# Side-chain edits in a minibinder for an archaeal 4VR protein

The binder covers a mostly helical surface of an archaeal 4-vinyl reductase (4VR) domain-containing protein, where aliphatic and aromatic side chains lie among polar residues and adjoining loops. The binder has 65 residues and lays two helices across this surface. All structures are computed, and each edit's effect is inferred from the predicted interface rather than measured.

Target sequence: MEIDEINEDILNDINKNIQNDSSNIKSLKGFEIICESMVYKILDIFGKNSLLSMLYQTGSGPGEVIAKRIKEKHNKEEFGIFEALEILMTELKDFYSIQIREVQLNSDQTRIIIENFCFLREPSKRREKLQPGKAFCRVNKGYFETAFRKLLGNKVKKIEINFLHDDPEKNVCVEEMIFYHNSDKV

Starting binder, the first lead: MSFLDKMSLEELAALIKRQSEAFLKELAEAEGDPDSKTVRFFRPMFDKMSDNFAKFVEKEKRRKQ

Backbone model:
Amino acid sequence: MEIDEINEDILNDINKNIQNDSSNIKSLKGFEIICESMVYKILDIFGKNSLLSMLYQTGSGPGEVIAKRIKEKHNKEEFGIFEALEILMTELKDFYSIQIREVQLNSDQTRIIIENFCFLREPSKRREKLQPGKAFCRVNKGYFETAFRKLLGNKVKKIEINFLHDDPEKNVCVEEMIFYHNSDKV
Amino acid sequence: MSFLDKMSLEELAALIKRQSEAFLKELAEAEGDPDSKTVRFFRPMFDKMSDNFAKFVEKEKRRKQ
């Protein structure tokens, strides 16, 4: 990295945050600050649609990776919806703790309402663009939609994972997962 | 906002790449394993983000030509 292209004020701000932050992972605070600046810069130069696409893609690549790992670990190419959900949440239990609040099932779709205590909730609250429902949640949307798409194969034609609202009393995000069933071949 | 608001896109891209590697190093040291479950969770996301950011930097450069 070219040190002469980073001005001293930026380095001082980073150093101050590192020195004054008592968090267990000090570089996380710096990463959050820089990440939000990225969000603002992309939004300002390229607009909202470009930002949302970039955030989604940031998650979708790793979503393919975790799905491939799960297929290899289980020696299996296609999973059921609840089978995939259980396996994914087991693989990711250090980062996400979910509880199913409700399941709505009909011939066209399976809709699952979850309470998600995400490891990123506290960091996400510190920055305006990273708050629940914002940038990190768009990344998570790309991650999980892609992972499920790869694991479910032809069982679904579309997957939508959406933030519904924050629940500060329970300290969880309320989200929906909608799996649109693929029409059986007629 | 912060002093980071005045950085160019290219400067921000370089800085976030450095910070993500520092973060991954801290995680690896804290868990005593450079291939820990936590590092394997974050590394692909950070790599993809850096890759996407590099694409935006190149796009900005082409717009100026």

## 1. Phe42→Leu

Phe42, in the binder's second helix, rests against target Phe119. Leucine here is predicted to be harmless. It still reaches Phe119, which may explain the tolerance, and the starting binder remains the current lead.

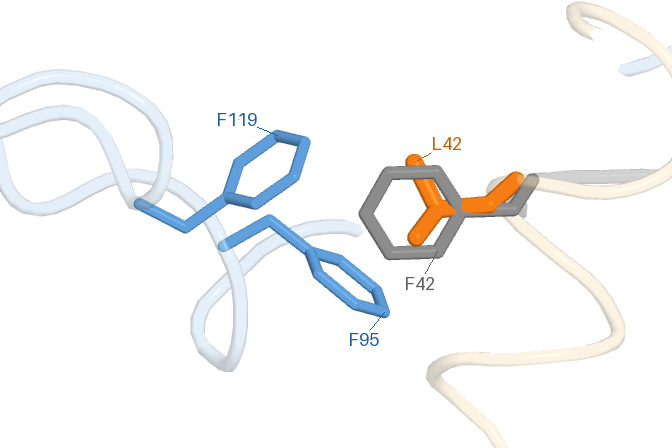
Phe42→Leu beside target Phe95 and Phe119, with the old side chain gray, the new one orange and target residues blue. Here and below, any dashes link polar atoms that lie close in one sampled model; the discussion ignores those that don't recur across predictions.

## 2. Met1→Gln + Leu9→Lys

Binder Met1 has no steady partner, while Leu9, in the first helix, touches target Lys41 and Phe46. Predicted affinity decreases, and both edits are dropped. The mutant cannot be placed reliably, so repulsion between the new lysine and target Lys41 is only a possibility.

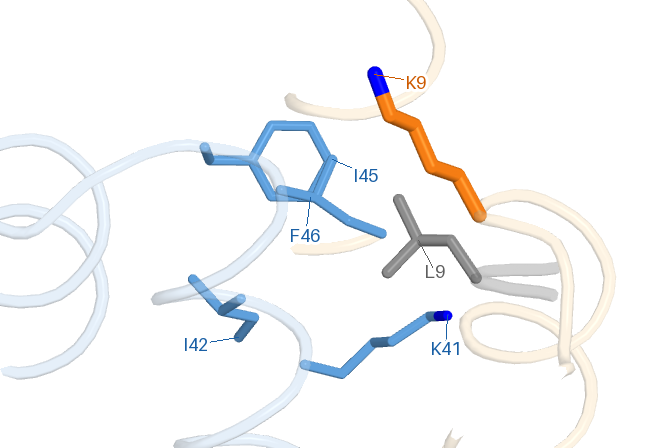
Leu9→Lys with target Lys41, Ile42, Ile45 and Phe46.

## 3. Phe41→Leu + Arg63→Phe

In the second helix, Phe41 nestles among target Leu92, Phe95, Tyr96 and Tyr143, and Arg63 meets target Phe46. The pair is predicted to be harmful and is discarded. No dependable binding geometry emerges. Lost aromatic packing is a plausible cause, but neither edit is isolated.

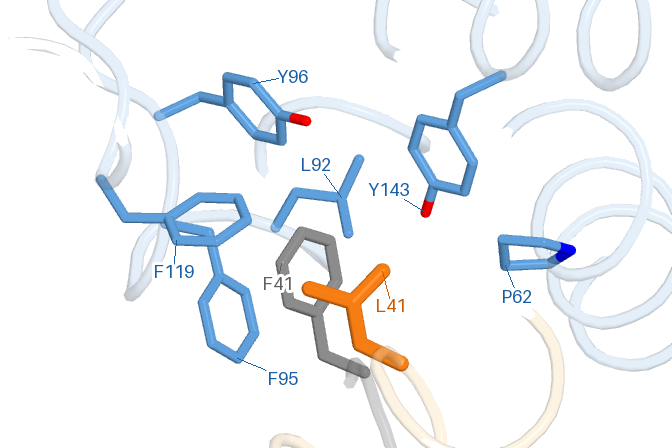
Phe41→Leu with target Leu92, Phe95, Tyr96 and Tyr143.

## 4. Lys48→Asn

Midway along the second helix, Lys48 lies against target Gln57 and Thr58. Predicted affinity is about unchanged, so the current lead stands. Asparagine hydrogen-bonds to both residues' backbones and touches target Pro62, gains perhaps offset by lost packing at binder Ile16 and Met45.

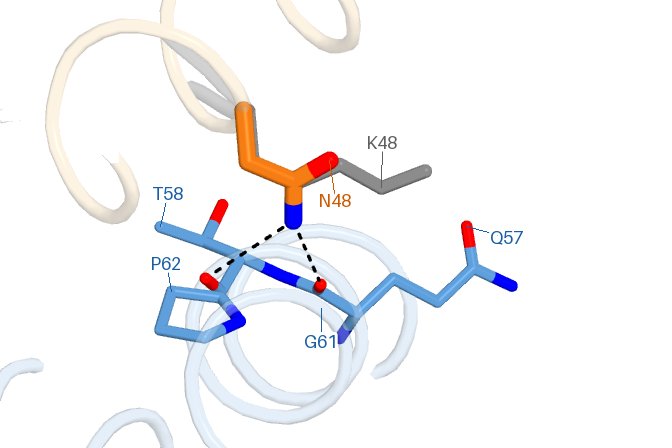
Lys48→Asn with target Gln57, Thr58, Gly61 and Pro62.

## 5. Asn52→Leu

One turn further on, Asn52 touches target Met54 and hydrogen-bonds to its backbone and to Thr58. Predicted affinity increases greatly, and this mutant becomes the current lead. Leucine packs against target Met54, Gln57 and Thr58, while binder Phe42 gains contact with target Phe95. Nonpolar packing probably suits this patch better than an amide, which must shed water to form its bonds.

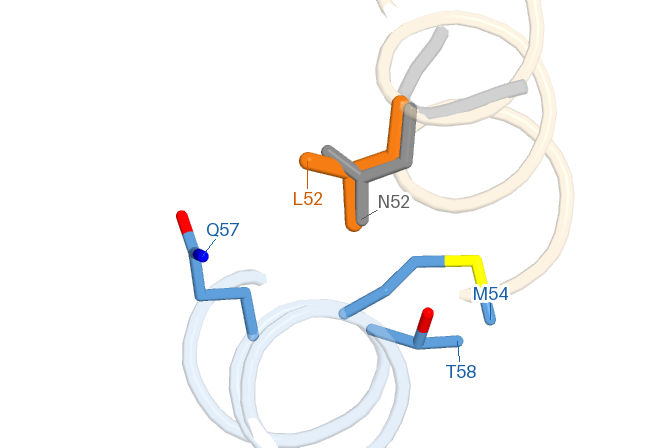
Asn52→Leu with target Met54, Gln57 and Thr58.

## 6. Ile16→Ala + Met45→Phe

In the current lead, first-helix Ile16 contacts target Ile34 and Met38, and second-helix Met45 touches only target Pro62. Together the edits are predicted to be helpful, and both are carried forward. Alanine just grazes Ile34, whereas phenylalanine spans target Pro62, Val139 and Tyr143. The ring may fill this hydrophobic site more fully, though the two contributions cannot be separated.

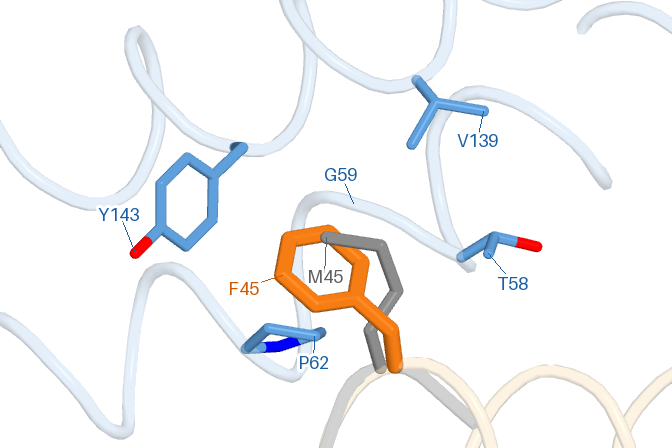
Met45→Phe with target Pro62, Val139 and Tyr143.

## 7. Met7→Asp + Lys48→Ile

Met7, in the binder's opening loop, hydrogen-bonds through its backbone to target Lys41; Lys48 still meets target Gln57 and Thr58. Predicted affinity decreases, and neither edit is kept. Aspartate preserves the backbone bond, and isoleucine touches target Thr58, Gly61 and Pro62. These contacts do not explain the decline.

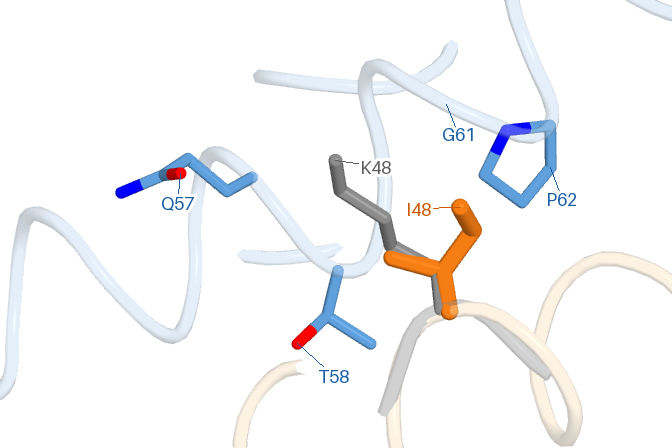
Lys48→Ile with target Gln57, Thr58, Gly61 and Pro62.

## 8. Arg63→Ile

Near the binder's C-terminus, Arg63 now hydrogen-bonds to the backbone of target Ile45. The edit is predicted to be harmless but is not adopted. Isoleucine leans on target Phe46 instead, apparently an even exchange.

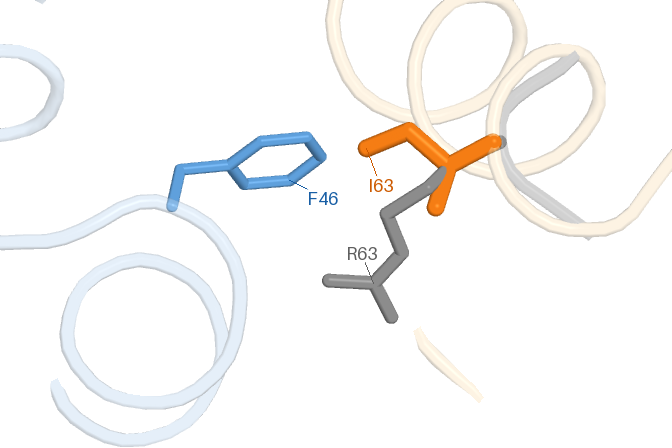
Arg63→Ile near target Phe46, with the old binder overlaid on the new pose.

## 9. Thr38→Val

Early in the second helix, Thr38 sits against target Phe95. Predicted affinity holds roughly steady, and threonine stays. The similarly shaped valine touches target Lys26 and Phe95, suggesting that the hydroxyl matters little.

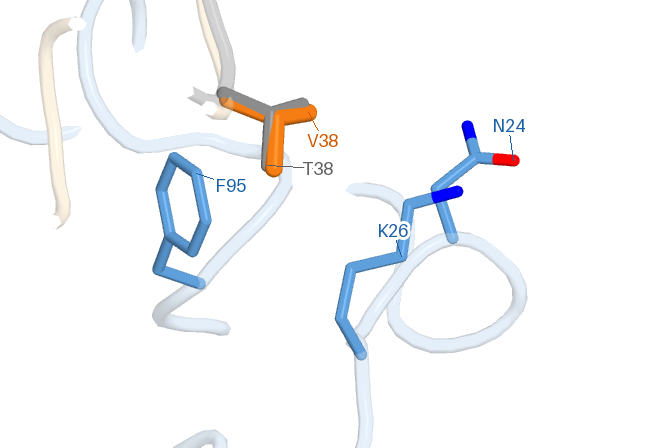
Thr38→Val with target Asn24, Lys26 and Phe95.

## 10. Leu9→Ala

Leu9 of the current lead contacts target Met38, Lys41, Ile45 and Phe46. Shortening it is predicted to be harmful, so leucine is retained. Alanine only brushes Lys41, and binder Phe56 shifts its contacts toward target Met38 and Lys41. The site seems to need nonpolar bulk, consistent with the earlier mutant carrying lysine here.

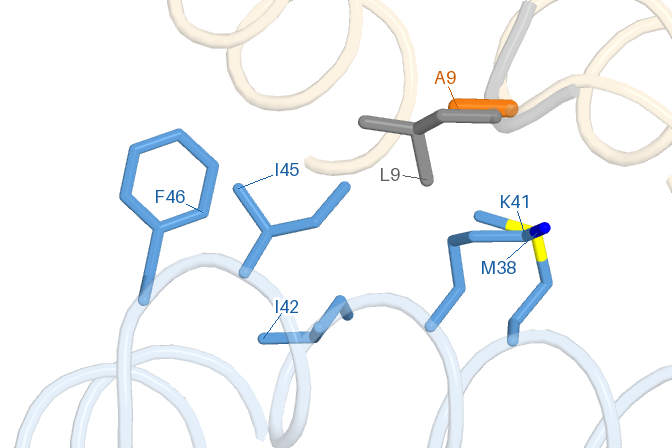
Leu9→Ala with target Met38, Lys41, Ile45 and Phe46.

## 11. Lys48→Glu

This edit reverses the charge of the binder side chain beside target Gln57 and Thr58. Little changes in predicted affinity, and the current lead stands. Glutamate contacts target Thr58 and Pro62. With lysine, asparagine and glutamate all comparable, charge appears unimportant here.

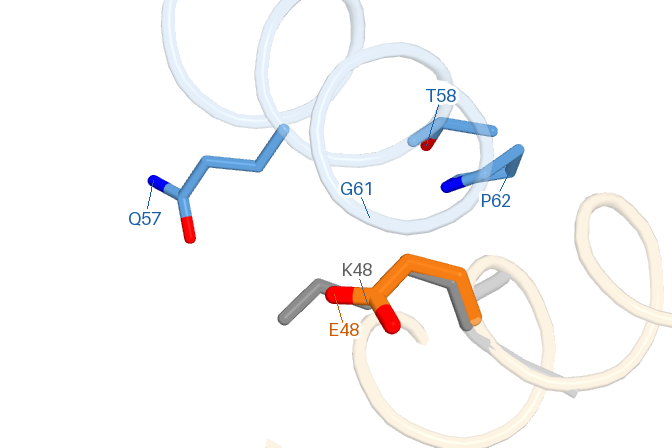
Lys48→Glu with target Gln57, Thr58, Gly61 and Pro62.

## 12. Phe42→Tyr

Binder Phe42 now lies against target Phe95 and Phe119. With the added hydroxyl, predicted affinity increases, making this mutant the current lead. Tyrosine keeps both contacts, touches target Leu28 and hydrogen-bonds to the backbones of target Lys26, Ser27 and Leu28. Binder Glu31 also gains a salt bridge to Lys26. The hydroxyl probably secures this target loop in a way that neither phenylalanine nor leucine can.

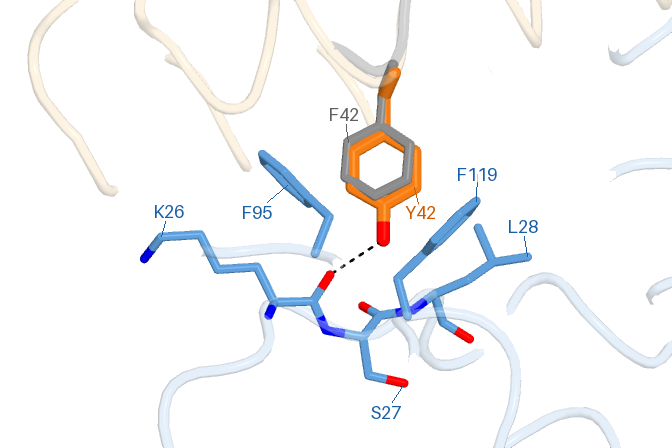
Phe42→Tyr with target Lys26, Ser27, Leu28, Phe95 and Phe119.

## 13. Glu31→Met

Glu31, in the first helix, supplies that salt bridge to target Lys26. Methionine is predicted to be harmful and is rejected. It finds no steady partner, and binder Tyr42 loses its bonds to target Lys26 and Ser27. The charge pair may therefore help hold the loop within the tyrosine's reach.

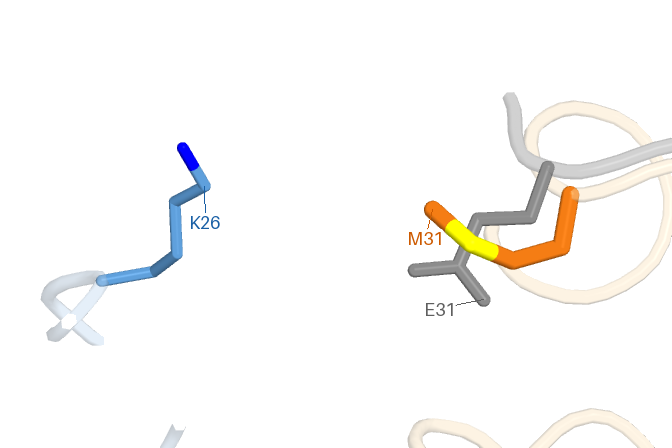
Glu31→Met with target Lys26.

## 14. Phe41→Thr

In the current lead, Phe41 is surrounded by target Leu92, Phe95, Tyr96 and Phe119. Predicted affinity decreases sharply, and phenylalanine stays. Threonine hydrogen-bonds to target Arg69 but keeps only Phe95 from that cluster. A large ring likely fills the pocket best, as the earlier double mutant with leucine here also suggests.

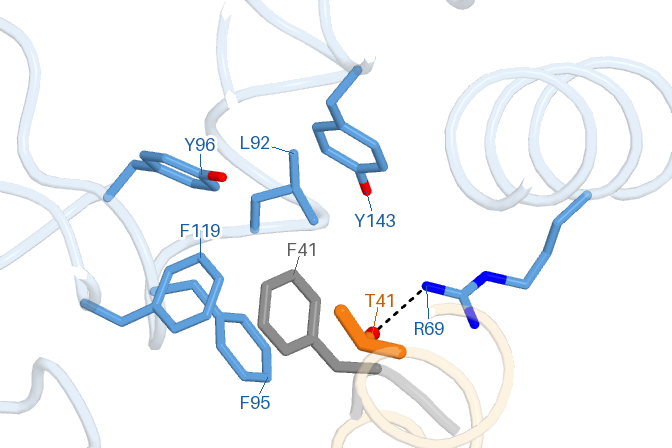
Phe41→Thr with target Arg69, Leu92, Phe95, Tyr96 and Phe119.

## 15. Gln19→Asn

Gln19, in the first helix, lies across target Phe31 and Ile34. Removing one methylene is predicted to be harmful, and the edit is dropped. Asparagine keeps both contacts and bonds to the backbone of target Ser27, but binder Arg40 parts from target Arg69, and Tyr42 loses its bond to target Lys26. The shorter side chain may subtly shift how the binder sits.

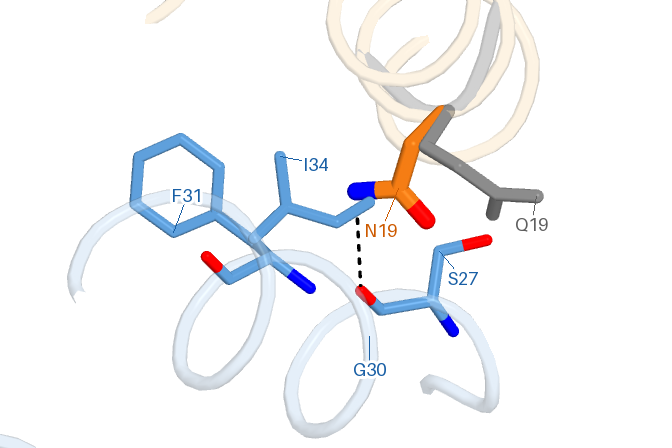
Gln19→Asn with target Ser27, Gly30, Phe31 and Ile34.

## The final design and what the target favors

The best design carries Ile16→Ala + Phe42→Tyr + Met45→Phe + Asn52→Leu. Its predicted affinity is far above that of the starting binder, and its interface is modelled with confidence.

Final sequence: MSFLDKMSLEELAALAKRQSEAFLKELAEAEGDPDSKTVRFYRPFFDKMSDLFAKFVEKEKRRKQ

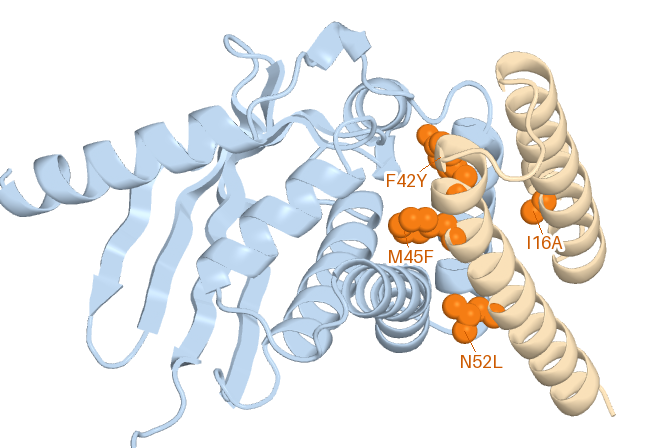
The final complex, with the target pale blue, the binder pale orange and side chains that differ from the start as orange spheres.

The predictions favor a largely hydrophobic second helix: Phe41 in the target's aromatic pocket, Leu52 against target Met54 and Thr58, and Tyr42 combining ring packing with hydrogen bonds to the target's Lys26–Leu28 loop. Binder Phe45 is supported only in combination with Ala16. In the first helix, they favor a bulky nonpolar residue at position 9, glutamine over asparagine at 19, and an acid at 31 facing target Lys26.

Binder positions 38, 48 and 63 tolerate the single edits tried. The predictions argue against shrinking Leu9 or Phe41, removing Glu31's charge, or giving up broad nonpolar packing for an isolated hydrogen bond.